A minibinder on the helices and strands of D-ribose pyranase

The surface that concerns us lies on D-ribose pyranase from Christensenella hongkongensis. It consists of a strand with backbone groups available for hydrogen bonding, a neighbouring hydrophobic patch, and short helices and loops rich in charged side chains. A helical minibinder of 71 residues covered it. All the structures here were models, and every effect on binding was predicted from them rather than measured.

The target sequence was: MKKTGIINKKLCEQLAGLGHTDCFLVCDAGFPVPRDAICIDLAIRFGEPGLTDCVDAILSEVIVEEVAIAEESLENNRILPDYVEKRFRNQRISTLPQKELAECGKNAKFIVRSGDVEPYSNILLTAASGVEKYRRGLVIEPD

The starting binder was: MSELEKIIRELLKNGVSEEEVKEILEYISPKFIIRMFKRKLKKSGGDEEKAREKVVEWLMKTLEHQRKRSQ

Predicted complex (target, then binder):
């Protein structure tokens, strides 16, 4: 049995397979996941798990270099923009229209579906190499 | 003058070069920067100068992190 970290088998499998510049999407409960996408559906019920709970768990195990959120979330989501500002201190932060974010999601290596119900609760993440940050021995927060 | 232009001017006054400003704007979406300005403006009770100083501080820390990674 794993002592700590993510225990979801499909999620562990996909995270272990991430290479530098691979992208993946963590989405809200209502996001139209493409039929042919690899989808790890974590949603239990409305609001559970929240988007940021999913992202926090993922960032405890992988390093990302870029994040993208919808432009619409900037004014319509009371949580996600503030979360991004606090959590991603040395990553590229992009915004694009939700329709374009969804198009980028069609090329994501996999999609993680949360139960989040806040508007535009979708975040596209790009995997980093990140080897030097692991070597520091003190992984207080993901980089 | 737009708020983004005021933020850029403040960065320049704090010793950030024009080239480094271009790097910041490629690294962090301008729309995201303005959203953070609006948040800090609310937290400061409408004090635009204080809000801008907080945004500039945040952006300069981001630049420092990027420089350390590229070294």
């Amino acid at each position: 049995m794993k002592k700590t970290g993510i225990i979801n088998k499909k999620l562990c499998e996909q995270l272990a397979g991430l290479g530098h510049t691979d992208c993946f999407l963590v989405c809200d409960a209502g996001f139209p996941v493409p039929r042919d996408a690899i989808c790890i559906d974590l949603a239990i019920r409305f609001g559970e798990p929240g988007l940021t709970d999913c992202v926090d768990a993922i960032l405890s195990e992988v390093i990302v270099e870029e994040v993208a959120i919808a432009e619409e979330s900037l004014e319509n989501n009371r949580i996600l923009p503030d979360y991004v500002e606090k959590r991603f201190r040395n990553q590229r932060i992009s915004t694009l229209p939700q329709k374009e974010l969804a198009e980028c999601g069609k090329n994501a290596k996999f999609i993680v579906r949360s139960g989040d119900v806040e508007p535009y609760s979708n975040i596209l993440l790009t995997a980093a190499s990140g080897v030097e940050k692991y070597r520091r021995g003190l992984v207080i927060e993901p980089d | 003058m737009s708020e983004l232009e005021k933020i850029i001017r403040e960065l320049l006054k704090n010793g950030v070069s024009e080239e480094e400003v271009k790097e910041i704007l490629e690294y962090i979406s301008p729309k995201f920067i303005i959203r953070m300005f609006k948040r800090k403006l609310k937290k400061s009770g409408g004090d635009e100068e204080k809000a801008r100083e907080k945004v500039v501080e945040w952006l300069m820390k981001t630049l420092e992190h990027q420089r350390k990674r590229s070294q």

At the outset, the loop after the binder's second helix ran along the target's strand, with binder Tyr27 and Ser29 pairing backbone to backbone with target Ile93. The third helix set Phe32 on the hydrophobic patch and presented lysines and arginines to the target's Glu71, Glu75, Asp82 and Glu85. The fourth helix reached target Asn90. Each mutant was built from the best binder so far, which I will call the parent sequence, and compared with it. Mutations always refer to the binder.

We begin with Arg35→Ile/His65→Asn/Arg69→Tyr, whose complex with the target was predicted to be tighter than that of the parent sequence. In the third helix, Arg35 had bonded to the backbone of target Leu74, leaned on target Pro81 and formed a salt bridge with target Asp82. Isoleucine kept only hydrophobic contact with Leu74, while the binder's Arg39 gained hydrogen bonds to the backbone of target Asn77 and Arg78. In the fourth helix, Asn65 added a bond to the backbone of target Arg89, and Tyr69 rested on target Asn90 without the arginine's backbone bond. The credit could not be divided, and all three mutations were carried forward.

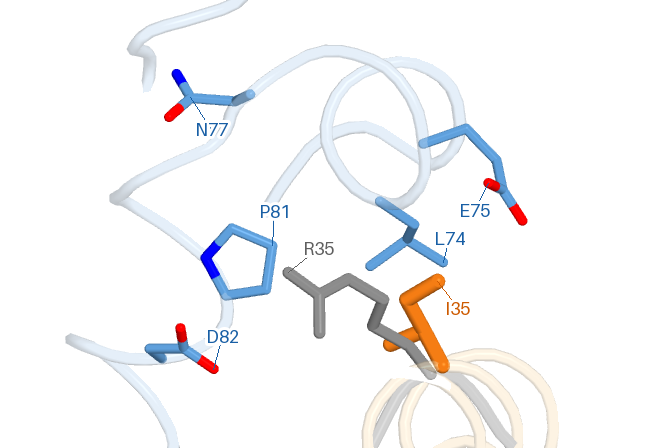
Arg35→Ile beside target Leu74, Pro81 and Asp82, with the old side chain gray, the new one orange and target residues blue, as in all the close-ups. The close-ups each come from a single predicted structure, whose polar contacts are dashed; the discussion ignores those that don't recur across predictions.

Introducing Arg39→Val/Asn65→Asp was expected to lower binding sharply. No reliable bound arrangement emerged, so we must reason from the parent sequence. Valine could neither pair with target Asp82 nor donate Arg39's side-chain hydrogen bonds, and aspartate lacked the amide with which Asn65 could bond to the backbone of target Arg89. Either loss might have mattered.

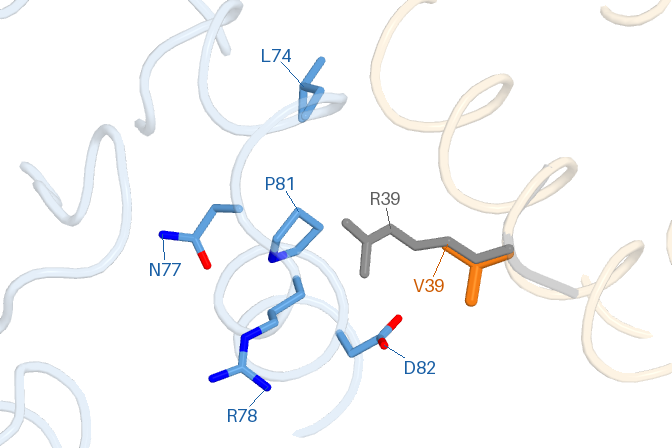
Arg39→Val, laid onto the earlier design's pose, with target Asn77, Arg78 and Asp82.

With Phe32→Lys, predicted binding fell far short of the parent sequence, and the binder's placement became uncertain. The ring had nestled among the target's Ile69, Leu74, Pro81, Val84 and Ile93. Lysine presumably filled that space poorly while bringing a charge into oily surroundings.

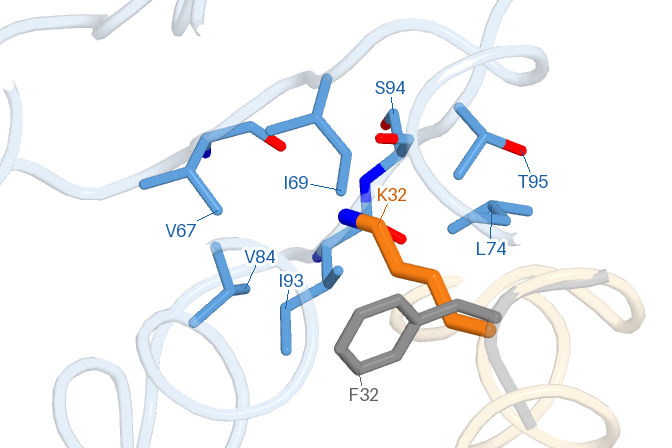
Phe32→Lys, laid onto the earlier design's pose, with target Ile69, Leu74, Val84 and Ile93.

Introducing Thr62→Asn/Tyr69→Phe decreased the computed affinity. Both positions lay in the fourth helix, where Thr62 had grazed target Arg89 and Tyr69 had covered target Asn90. Now the binder shifted: Asn62 bonded to target Thr95, and Phe69 took up the hydrophobic patch that had held binder Phe32. These new contacts apparently did not make up for the original arrangement, and the parent sequence stayed.

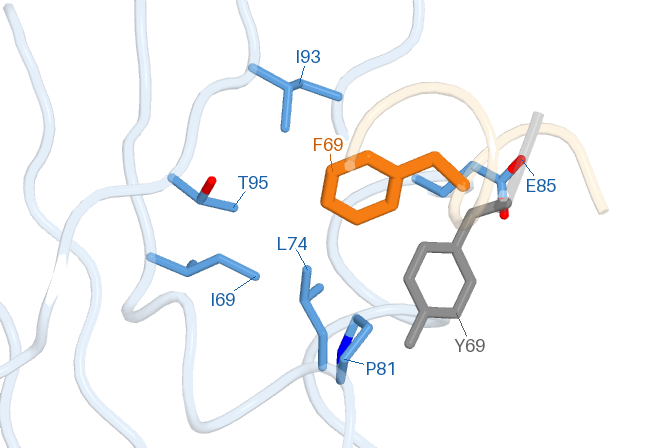
Tyr69→Phe, with the old binder laid onto the new pose, among target Ile69, Leu74, Pro81 and Ile93.

For Ile35→Thr/Arg39→Gly/Tyr69→Asp, the modelled complex was much weaker. Thr35 still touched target Leu74, and Asp69 formed a hydrogen bond with target Asn90. Glycine, however, offered nothing in place of Arg39's salt bridge and backbone bonds, and binder Lys38 lost its pairing with target Glu75. Glycine also tends to destabilize helices, so I suspect position 39, though it was never changed alone.

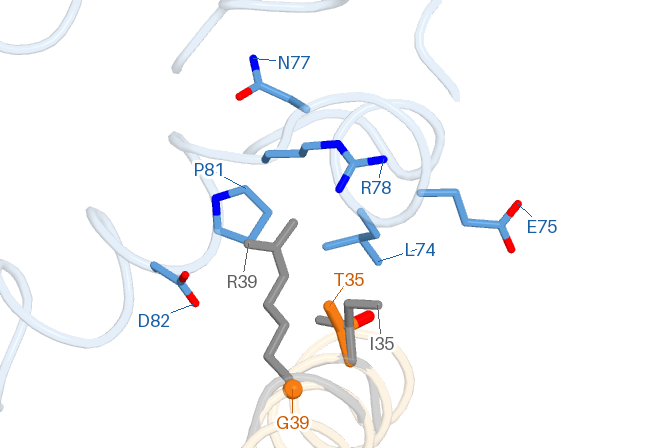
Arg39→Gly and Ile35→Thr near target Leu74, Asn77, Arg78 and Asp82.

Next came Met36→Leu/Lys61→Glu, which was predicted to raise binding. In the third helix, Met36 had touched target Pro81 and Glu85, and leucine kept only Glu85. In the fourth, Lys61 had lacked a stable partner, whereas glutamate formed a salt bridge with target Arg89. The binder's Ile28 and Trp58 also settled against target Ile93, and Trp58 bonded to the backbone of target Glu85, although Phe32 lost touch with target Leu74. Charge matching was a plausible contributor, and both mutations joined the parent sequence.

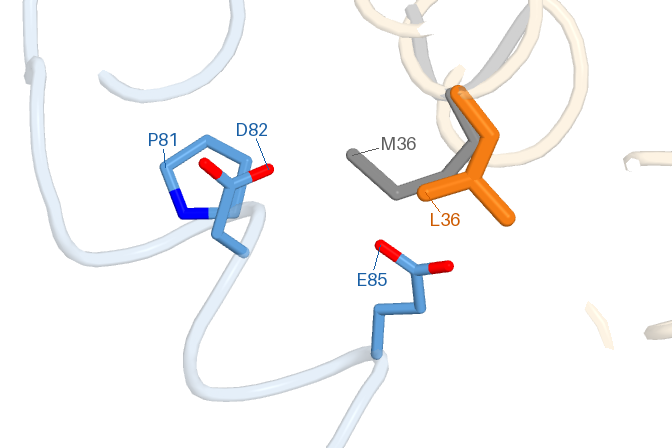
Met36→Leu beside target Pro81, Asp82 and Glu85.

The Ile28→Trp/Ile35→Lys mutant badly underperformed the parent sequence in predicted binding, and no convincing complex was found. The two isoleucines had lain against target Ile93 and Leu74, respectively. Tryptophan may have been too bulky for the loop beside the strand, or lysine a poor partner for leucine.

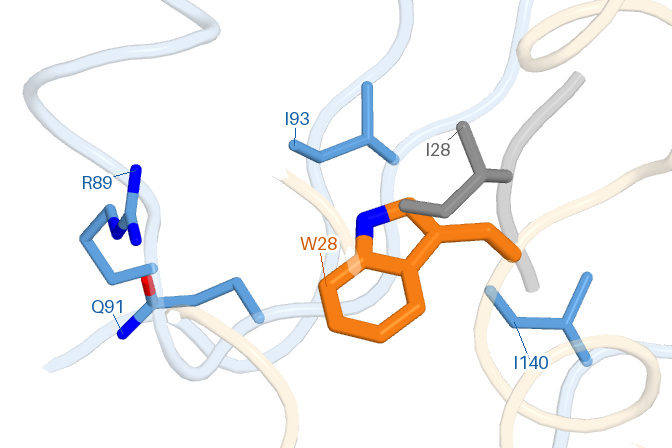
Ile28→Trp with target Arg89, Gln91, Ile93 and Ile140.

Ile28→Leu, on its own, greatly decreased the modelled affinity, again leaving the binding mode unresolved. Notice that leucine is the same size as isoleucine and merely branches one carbon farther out. Branching close to the backbone may have helped this loop lie along target Ile93, though the contacts alone did not explain so large an effect.

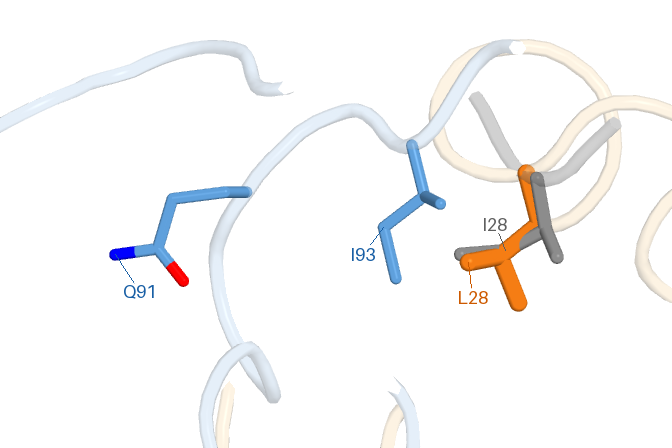
Ile28→Leu beside target Gln91 and Ile93.

The complex with the Phe32→Val mutant was computed to be far weaker and had no dependable geometry. Valine was hydrophobic, but probably too short to span the patch from target Ile69 and Ile93 to Pro81 and Val84 as the ring had.

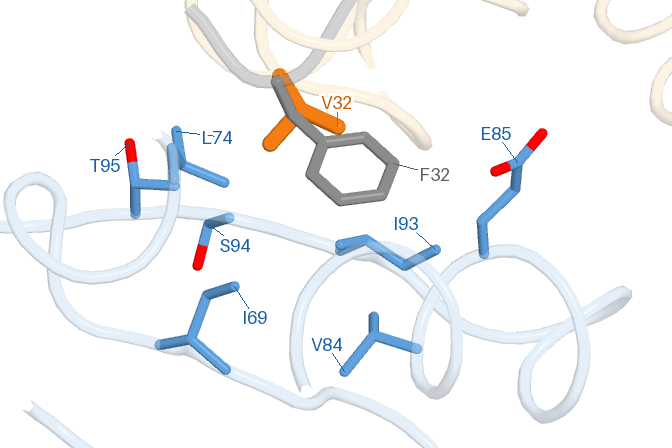
Phe32→Val with target Ile69, Leu74, Val84 and Ile93.

Introducing Ile35→Arg was expected to leave binding about where it was. Isoleucine had touched only target Leu74, and the restored arginine recovered its bond to that residue's backbone, its contact with target Pro81 and its salt bridge with target Asp82. Meanwhile, binder Arg39 lost its backbone bonds to target Asn77 and Arg78, and Phe32 slipped off target Ile69. The two arginines seemed to compete for one region, so gains and losses may have cancelled. Isoleucine stayed.

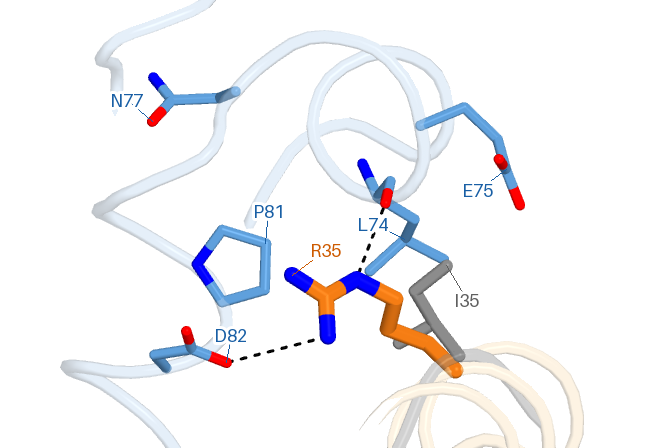
Ile35→Arg near target Leu74, Asn77, Pro81 and Asp82.

With Ile35→Val/Glu61→Leu, predicted binding trailed the parent sequence. Valine still reached target Leu74, but leucine only brushed target Arg89, where glutamate had paired with its charge. Binder Ile28, Lys38 and Asn65 each lost a contact too. The result fitted a useful role for the Glu61 salt bridge without isolating it.

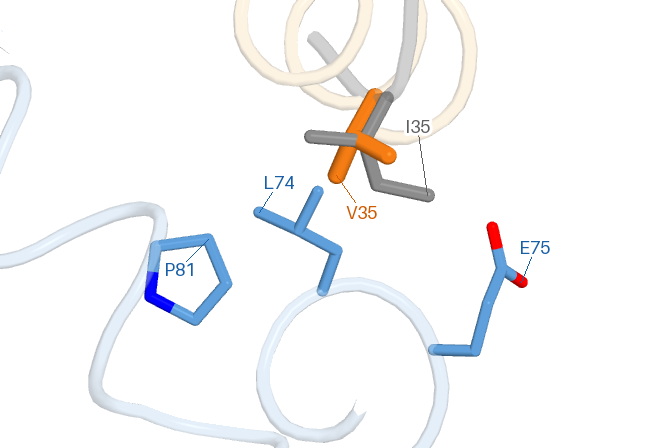
Ile35→Val beside target Leu74, Glu75 and Pro81.

Introducing Tyr27→Asn, at the end of the second helix, increased the computed affinity. Like tyrosine, asparagine lay against target Arg92 and paired through its backbone with target Ile93, so the ring was evidently dispensable. The new contact appeared elsewhere, between binder Gln66 and the backbone of target Gln91. Perhaps the smaller residue let the fourth helix settle against the target. Asn27 was carried forward.

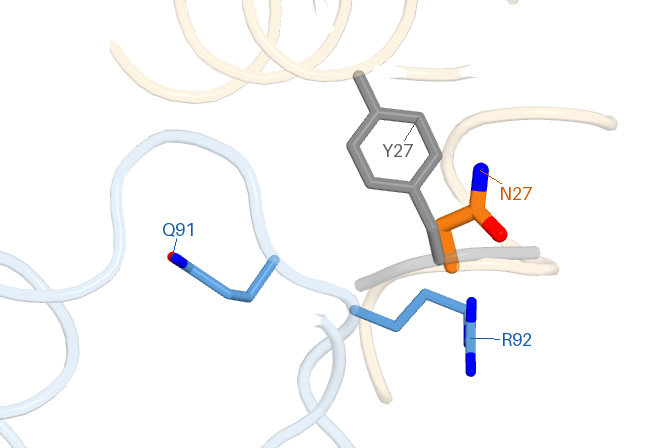
Tyr27→Asn beside target Gln91 and Arg92.

The Gln66→Tyr mutant formed a complex predicted to be about as tight as that of the parent sequence. Tyrosine reproduced both of glutamine's roles, lying on target Asn90 and bonding to the backbone of target Gln91. Binder Trp58 gained a backbone bond to target Arg89, while Ile28 lost contact with target Ile93. Either hydrogen-bond donor seemed to serve, and glutamine remained.

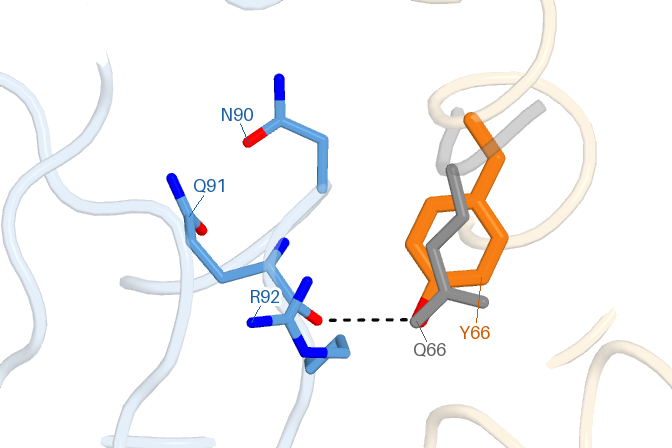
Gln66→Tyr with target Asn90, Gln91 and Arg92.

Trp58→Arg/Tyr69→Met was expected to lower binding. Methionine kept tyrosine's contact with target Asn90. Arg58 kept the bond to the backbone of target Glu85 and added one to target Phe88, but it gave up tryptophan's packing against target Arg89 and Ile93 and brought a positive charge close to Arg89. Among other rearrangements, binder Thr62 lost its bond to the Arg89 side chain, and Gln66 its bond to target Gln91. Repulsion and lost packing were likely reasons, and the pair was dropped.

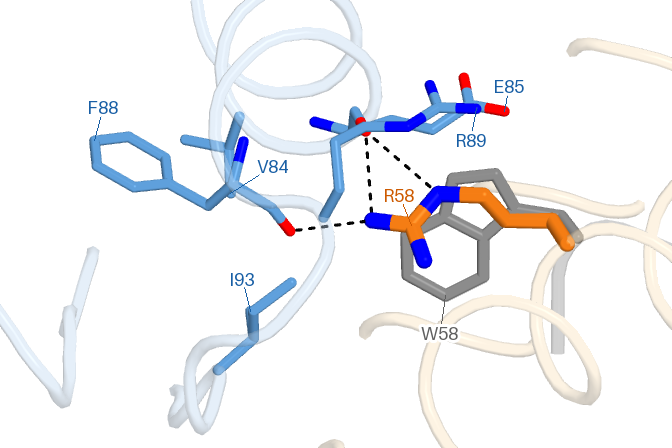
Trp58→Arg among target Glu85, Phe88, Arg89 and Ile93.

Predicted binding of the Ile28→Val/Tyr69→Arg mutant roughly paralleled the parent sequence, which was retained. Valine made only glancing contact with target Ile93, yet it shared the branching near the backbone that leucine had lacked. Arg69 kept tyrosine's contact with target Asn90, bonded to its backbone and touched target Glu65, but sat near the like charge of target Arg92. These effects may have offset one another.

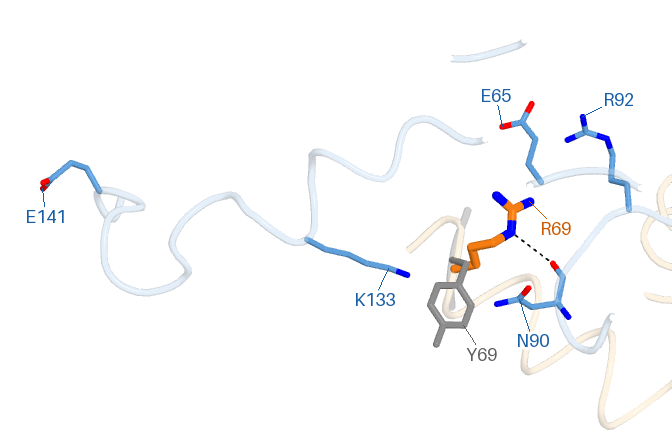
Tyr69→Arg near target Glu65, Asn90 and Arg92.

Introducing Phe32→Met decreased the modelled affinity steeply. Methionine still touched target Pro81, Val84 and Ile93, but missed Ile69 and Glu85, and binder Ile28 and Lys38 lost their partners. A flexible hydrophobic chain was apparently no substitute for a broad, rigid ring.

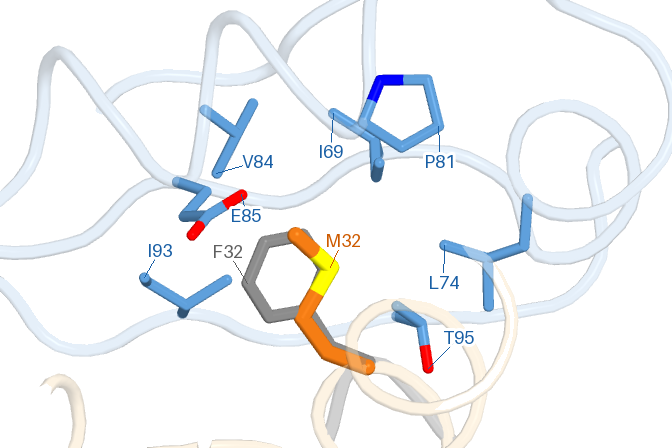
Phe32→Met among target Ile69, Pro81, Val84 and Ile93.

The best design therefore carried Tyr27→Asn/Arg35→Ile/Met36→Leu/Lys61→Glu/His65→Asn/Arg69→Tyr. It was predicted to bind far better than the starting binder, through a confidently modelled interface.

Its sequence was: MSELEKIIRELLKNGVSEEEVKEILENISPKFIIILFKRKLKKSGGDEEKAREKVVEWLMETLENQRKYSQ

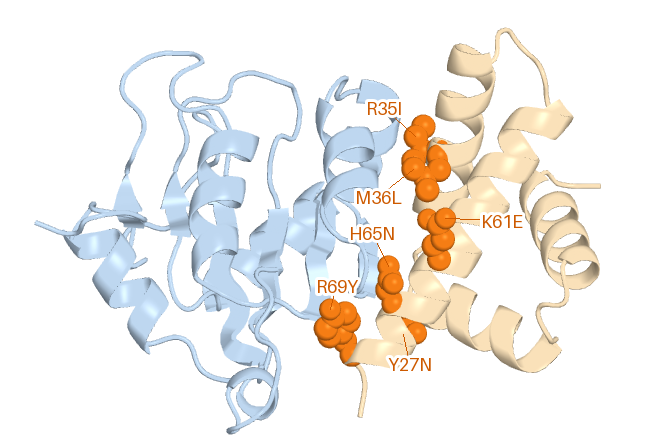
The whole final complex, with the target pale blue, the binder pale orange and side chains that differ from the start as orange spheres.

So what did this target want from a binder? Above all, the predictions favored phenylalanine at binder position 32, on the patch formed by target Ile69, Pro81, Val84 and Ile93. Lysine, valine and methionine all fared far worse there. Along the strand, they favored backbone pairing from binder residues 27 and 29 to target Ile93, with asparagine over tyrosine at 27 and isoleucine at 28, where valine seemed tolerable and leucine was not.

Around that core, the preferred designs matched the target's charges. The binder's Lys31, Lys38, Arg39, Lys40 and Lys43 met the acidic helices, while Glu61 and the ring of Trp58 met target Arg89. Binder Thr62, Asn65 and Gln66 supplied hydrogen bonds to the target loop from Arg89 to Gln91. There was more latitude at binder position 35, for isoleucine or arginine, and at 66, for glutamine or tyrosine. Finally, with the caution that these changes were only seen in combinations, the predictions argued against shortening binder Arg39, removing the charge of binder Glu61, or placing a positive side chain beside target Arg89.